Mutations in an antibody Fv directed at a Brevundimonas DUF6894 family protein

The target is a DUF6894 family protein from Brevundimonas.

Target sequence: MASYHYAVTGIAPPTHLTVEAVDDRSANRDAVRFLAELLRDLAVSDCDGSGVRVEVRNAGGDLLGYAVASWSFSADMPDSDGRVPPAPELRR

Starting Fv, with heavy (HC) and light (LC) chains each numbered sequentially: VH: EVQLVQSGAEVKKPGESLKISCKGSGYTFADYWIGWVRQMPGKGLEWMGVIYPYDSDTRYSPSFQGQVTISADKSISTAYLQWSSLKASDTAMYYCARIYLLISGGGLYYGLDVWGKGTTVTVSS VL: QSVLTQPPSASGTPGQRVTISCSGSSSDIRYRRVYWYQQLPGTAPKLFIYRDNRRPSGVPDRFSGSKSGTSASLAISGLRSEDEADYYCAASEIITNYRVFGTGTKVTVL

Modelled complex:
Amino acid sequence: MASYHYAVTGIAPPTHLTVEAVDDRSANRDAVRFLAELLRDLAVSDCDGSGVRVEVRNAGGDLLGYAVASWSFSADMPDSDGRVPPAPELRR
Amino acid sequence: EVQLVQSGAEVKKPGESLKISCKGSGYTFADYWIGWVRQMPGKGLEWMGVIYPYDSDTRYSPSFQGQVTISADKSISTAYLQWSSLKASDTAMYYCARIYLLISGGGLYYGLDVWGKGTTVTVSS
Amino acid sequence: QSVLTQPPSASGTPGQRVTISCSGSSSDIRYRRVYWYQQLPGTAPKLFIYRDNRRPSGVPDRFSGSKSGTSASLAISGLRSEDEADYYCAASEIITNYRVFGTGTKVTVL
């Protein structure tokens, strides 16, 4: 087991927490599971916003990656562009 | 073994100040949120607030905002709960607990995994 | 202010099934994860159920959690004398670490 740090940004206040995982790959997959649970909380809390990011760092502070979710509704849509940002590239 | 060791019982008079402690061991104290829970005699559990000892990010339940001070000293792995002026209604058991995130095949656990044994505070004239 | 309401007491004889309810708002019960804590007399609470219906290692399988609508439930089947305790439901917000405890239920074994 090793320690990993999740930094949650894109909403106020930003927050962070430590998790334990067997390796980097597991910590990254667990960040996606954590994001899913976080989205359930955000959906019921009446928070304003358009996205959230979970950054994953190892004990040495090295960034391993991030998981991101974004949303936009008519009140939040850009006036001048009108385009939806491209989805992040997804891999199996 | 992960442990939270709380300071001993306190008997105080109204108007006195008090600071009780919760010392963590067996893990990296600064990396985990510590929460405080009050239990008045014969009553239920009440969430008071939480602190992240690394940067002292502190968040209070609305009922306790301005009523107590939560603090931590990460250099000695200790969290504190403090009153500037005690009231008789502060008579209670006070628990500290560690907040822990575990992700398993059964799903996400994000709860109070380790509790201190509690500090009894008695405030009487 | 959010409140999770439980019956103040419940009782049963050894071997019976006892069920404890926990009622709250949709934002506390329906849409968030429910936890249950056991508090034996004179001791700190211990987690018995997380994520609505999961048991941590070491919790007997005669304890089960469920949730429907704005109500959550803890069931104790095969009631034993060592189950005599106070039981609390709880809900939490992940990002803020705010938590709400239920009013508590004293279980008595007759």

All structures and binding outcomes are computed predictions, not measurements.

Computationally, the mutant carrying HC Y52T + LC R30Q binds less favorably than the incumbent, the best design so far and here the starting Fv. HC Tyr52 in CDR-H2 rests against target His16, a contact the shorter threonine loses. LC Gln30 in CDR-L1 gains a backbone hydrogen bond to target Arg40, which apparently does not compensate.

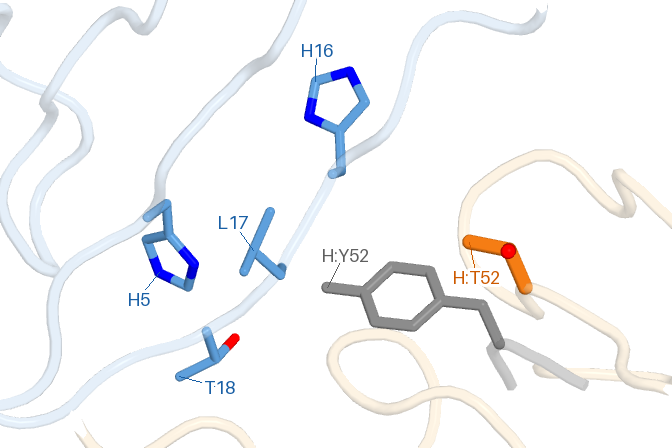
HC Y52T near target His16, Leu17 and Thr18, with the old side chain gray, the new one orange and target residues blue. Each close-up shows one of several predicted models, with close polar atoms joined by dashes; the text goes by what most predictions agree on, which may be fewer bonds.

With HC Y100R + LC Y31P, predicted affinity is about level, and the incumbent stays. In CDR-H3, HC Arg100 turns the tyrosine's hydrogen bond to target Glu20 into a salt bridge. LC Pro31 gives up a backbone hydrogen bond to target Arg40 and contact with Val44. Gain and loss may cancel.

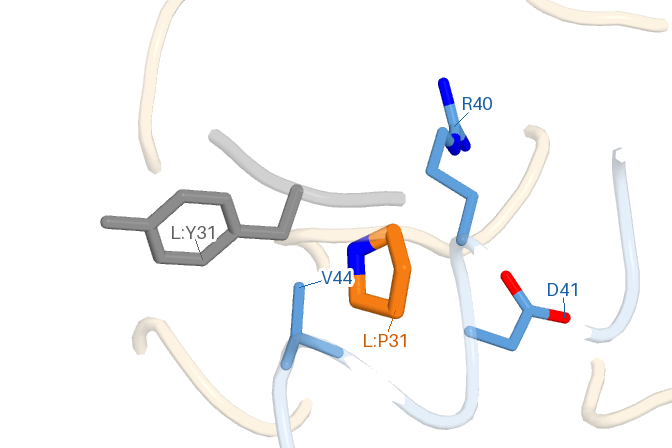
LC Y31P near target Arg40, Asp41 and Val44.

The HC Y32G + HC Y100N mutant underperforms the incumbent in modelled binding. HC Tyr32 in CDR-H1 only grazes target Thr18 and Glu20, whereas HC Tyr100 hydrogen-bonds to Glu20. Neither replacement keeps a steady contact, and HC Leu101 loses target Val19 and Phe34, suggesting that the tyrosines help position CDR-H3.

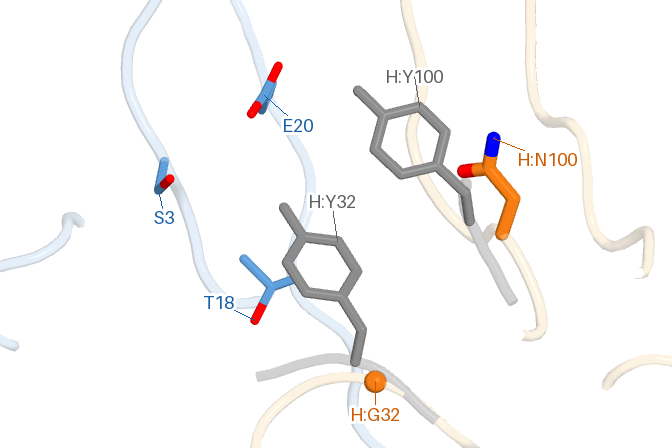
HC Y32G + HC Y100N near target Ser3, Thr18 and Glu20.

Our model suggests that HC R59Y + HC L108P hinders recognition of the target. HC Tyr59 in CDR-H2 meets target Pro13 as the arginine does. HC Leu108 in CDR-H3 lies against Phe34 and Glu37 on the target helix, but proline shifts to Arg33 and Glu37. Losing the aromatic partner or constraining the loop could explain the decline.

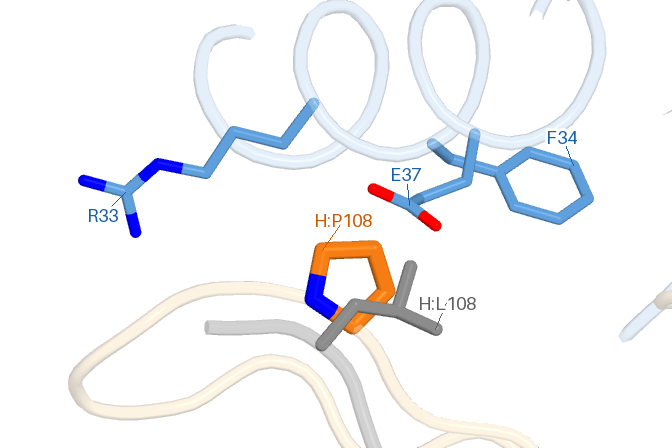
HC L108P near target Arg33, Phe34 and Glu37.

For HC L101D + LC R30N, predicted binding deteriorates sharply. The complex cannot be modelled reliably, so the new contacts are unknown. In the incumbent, LC Arg30 only brushes target Arg40, while HC Leu101 sits among target Leu17, Val19 and Phe34. A charge in that hydrophobic patch is the likelier cause.

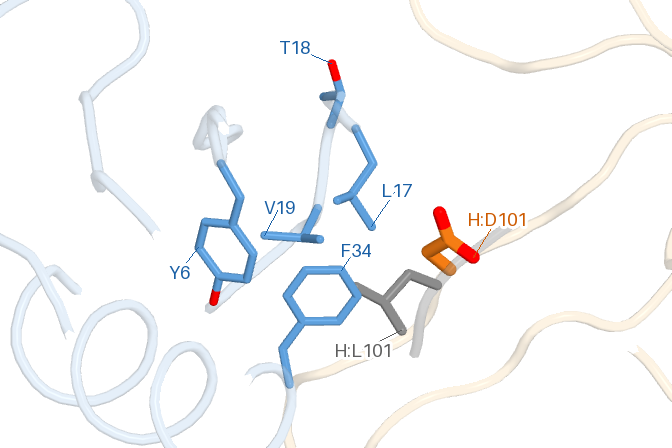
HC L101D with target Tyr6, Leu17, Val19 and Phe34.

The mutant carrying HC Y52M + HC L101Q is computed to bind less well than the incumbent. HC Met52 preserves contact with target His16, but HC Gln101 keeps only target Leu17, losing Val19 and Phe34. Even an uncharged polar side chain seems ill suited to this patch.

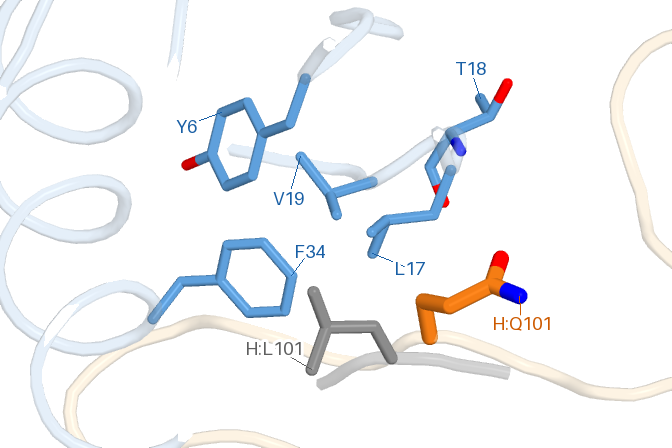
HC L101Q with target Tyr6, Leu17, Val19 and Phe34.

With HC Y110F + LC Y31I, predicted affinity rises, and this mutant becomes the incumbent. HC Phe110 in CDR-H3 sheds a hydroxyl and stays against nonpolar target Leu17. LC Ile31 keeps the tyrosine's backbone hydrogen bond to target Arg40 and its contact with Val44, and now also nestles against Arg40. Backbone hydrogen bonds appear from LC Arg30 to target Arg40 and from LC Ile95 to target Thr15. Either mutation could be responsible.

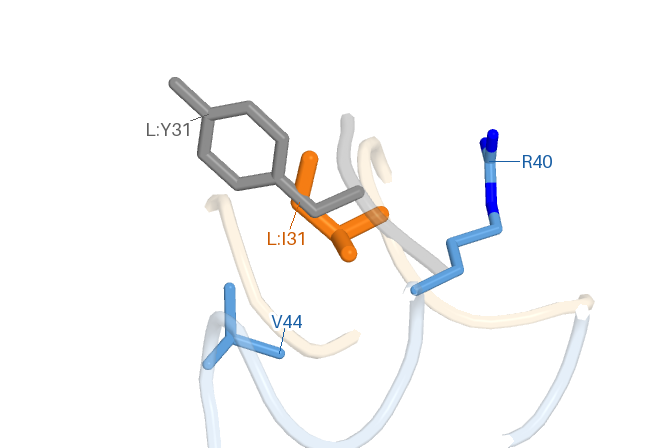
LC Y31I near target Arg40 and Val44.

The LC R32N + LC I95A mutant falls short of the incumbent in modelled binding. LC Arg32 in CDR-L1 forms a salt bridge with target Asp41 and touches Val44, and asparagine does neither. LC Ile95 in CDR-L3 lies against target Ile11 and Leu42, while alanine makes only faint contacts. Both charge pairing and nonpolar bulk are lost.

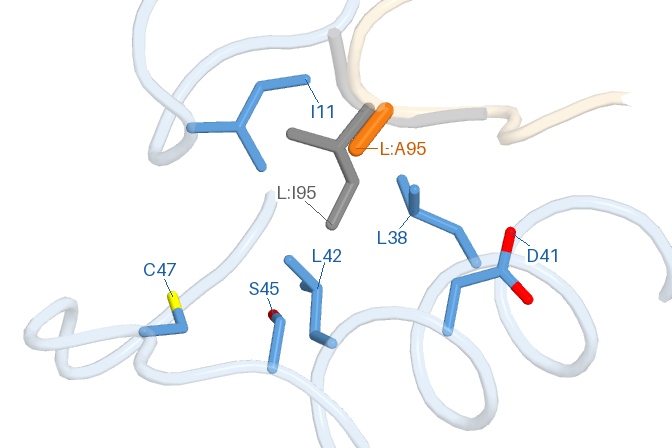
LC I95A near target Ile11, Leu38 and Leu42.

Our model suggests that HC I103G + LC R32G greatly impairs recognition. HC Ile103 in CDR-H3 covers target Tyr6, Asp30, Arg33 and Phe34, whereas glycine merely skims Glu20 and Asp30. LC Gly32 loses target Asp41 and Val44. Removing a well-placed side chain from each chain plausibly accounts for the large drop.

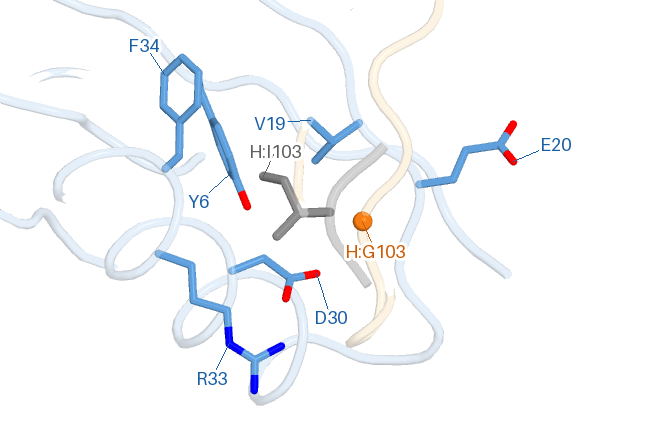
HC I103G near target Tyr6, Asp30, Arg33 and Phe34.

For HC S104G + LC S92L, predicted binding improves, and both mutations are carried forward. Before and after, HC position 104 in CDR-H3 has only marginal contact with target Arg33, as does LC position 92 in CDR-L3 with target Asp41. The contacts do not explain the gain, though altered loop shape might.

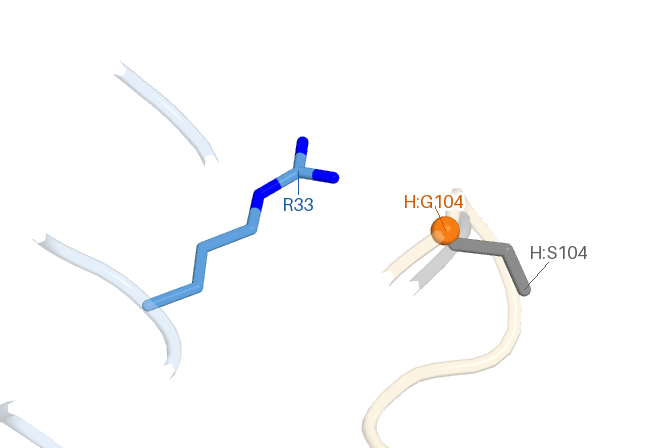
HC S104G near target Arg33.

Computationally, the mutant carrying HC Y52I + HC L101N compares unfavorably with the incumbent. HC Ile52 scarcely reaches target His16. HC Asn101 keeps target Leu17 and hydrogen-bonds to the Thr18 backbone, but loses Val19 and Phe34. As with glutamine, polarity appears a poor substitute for leucine's hydrophobic fit.

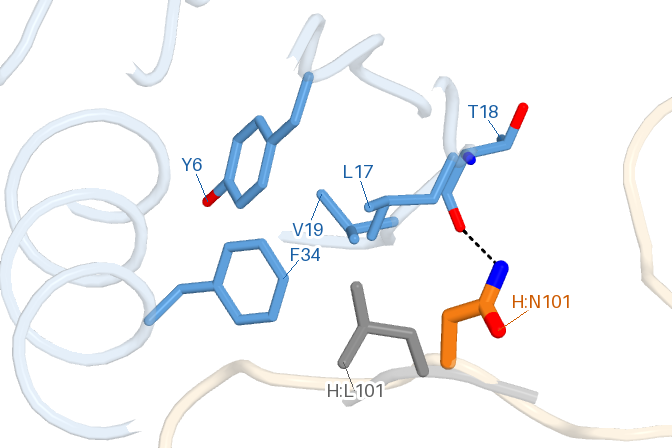
HC L101N with target Leu17, Thr18, Val19 and Phe34.

With HC I103G + LC I94L, predicted affinity falls. LC Leu94 in CDR-L3 reproduces the isoleucine's contacts with target Phe34, Glu37, Leu38 and Asp41. HC Gly103 abandons target Asp30, Arg33 and Phe34, and CDR-H3 instead forms backbone hydrogen bonds with target Glu20 and Asp30. The lost helix packing is the more probable cause.

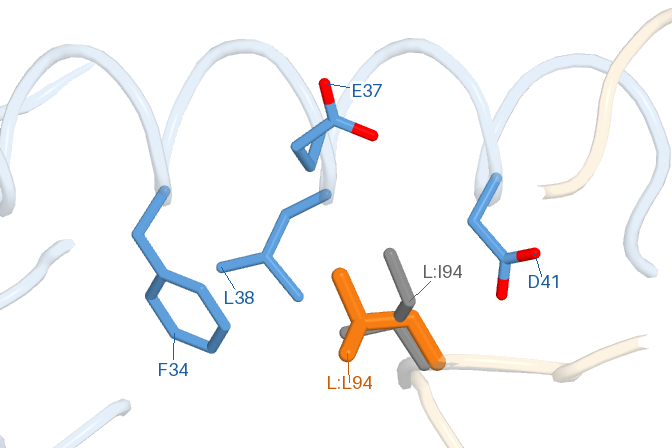
LC I94L near target Phe34, Glu37, Leu38 and Asp41.

The LC L92V + LC N97M mutant outperforms the incumbent in modelled binding and replaces it. LC Val92, like the leucine, only grazes target Asp41. LC Met97 in CDR-L3 lightly touches target Thr15 and Leu17, where asparagine has no steady contact, and LC Ile95 now settles against Thr15. Better nonpolar coverage may contribute, but these small changes only partly explain the gain.

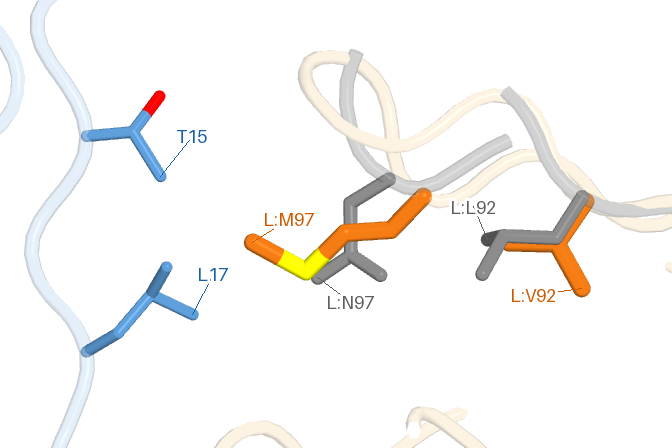
LC L92V + LC N97M near target Thr15 and Leu17.

Our model suggests that HC I103L + LC R33E severely hinders recognition. HC Leu103 retains target Asp30, Arg33 and Phe34. In CDR-L1, LC Arg33 pairs with target Glu37 despite lying against the like-charged Arg40. Glutamate reverses this, pairing with Arg40 while sitting near Glu37, and neighboring LC residues lose contacts with Arg40. The charge reversal is the likelier cause, although it is not isolated.

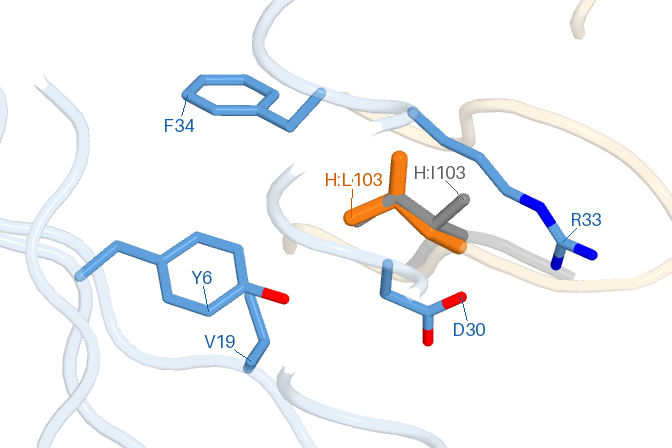
HC I103L near target Asp30, Arg33 and Phe34.

For HC Y52H + HC I103T, predicted binding deteriorates markedly. HC His52 still meets target His16. HC Thr103 hydrogen-bonds to target Asp30 and the Glu20 backbone and touches Val19, but leaves Arg33 and Phe34. CDR-L1 also loses contacts with target Arg40 and Val44. New hydrogen bonds again seem unable to replace packing against the helix.

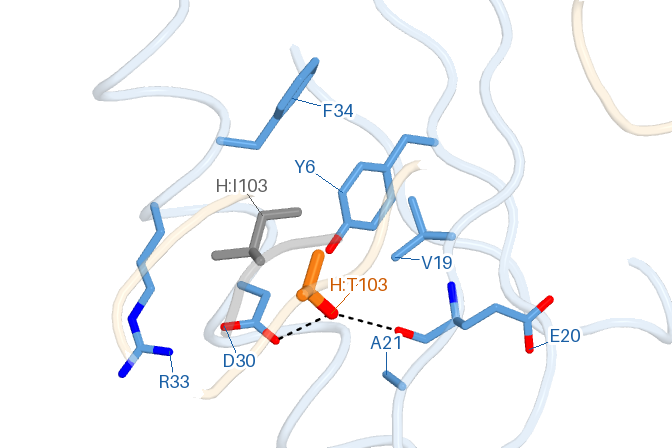
HC I103T near target Val19, Glu20, Asp30, Arg33 and Phe34.

The mutant carrying HC W33H + LC R51V is computed to bind less favorably than the incumbent. HC Trp33 in CDR-H1 hydrogen-bonds to the target His16 backbone, whereas histidine instead leans on Leu17. LC Val51 in CDR-L2 loses the arginine's salt bridge with target Glu37. Either loss could matter.

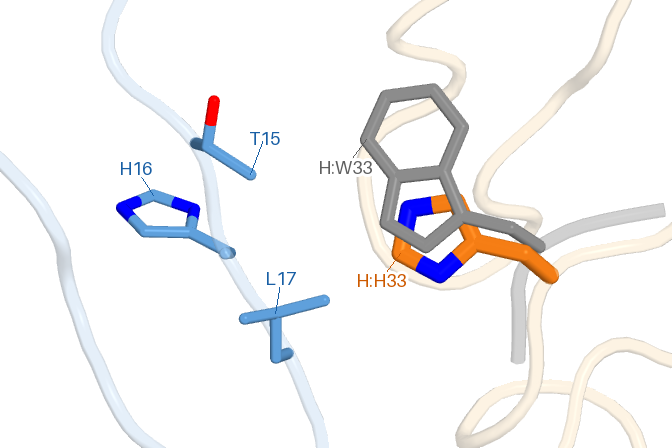
HC W33H near target Thr15, His16 and Leu17.

The best design overall carries HC S104G + HC Y110F + LC Y31I + LC S92V + LC N97M. Its interface is confidently modelled, and it is predicted to bind far better than the starting Fv.

Final sequence: VH: EVQLVQSGAEVKKPGESLKISCKGSGYTFADYWIGWVRQMPGKGLEWMGVIYPYDSDTRYSPSFQGQVTISADKSISTAYLQWSSLKASDTAMYYCARIYLLIGGGGLYFGLDVWGKGTTVTVSS VL: QSVLTQPPSASGTPGQRVTISCSGSSSDIRIRRVYWYQQLPGTAPKLFIYRDNRRPSGVPDRFSGSKSGTSASLAISGLRSEDEADYYCAAVEIITMYRVFGTGTKVTVL

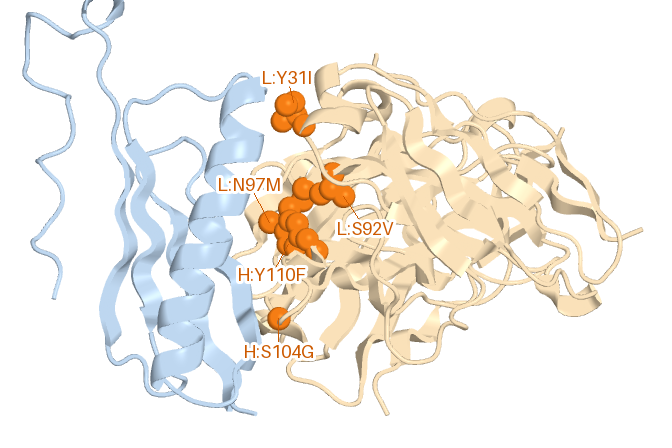
The final complex, with the target pale blue, the binder pale orange and side chains that differ from the start as orange spheres.

Because mutations are tested in pairs, preferences at single positions are inferences. The predictions favor a hydrophobic core around target Leu17, Val19, Phe34 and Leu38, supplied by HC Leu101, Ile103, Leu108 and Phe110 and by LC Ile94, with LC Ile95 extending it to target Val8 and Ile11. They also favor positive charge facing the acidic helix residues, with LC Arg33 and Arg51 at target Glu37 and LC Arg32 at target Asp41. Along the target strand, they favor keeping HC Trp33 and Tyr52 at His16, and a long hydrogen-bond donor at HC position 100 for Glu20.

The predicted gains come from nonpolar side chains at LC positions 31, 92 and 97 and HC position 110, together with glycine at HC position 104. The predictions argue against polar or charged residues at HC position 101, glycine or threonine at HC position 103, shortening LC Arg32 or Ile95, and placing an acid opposite target Glu37.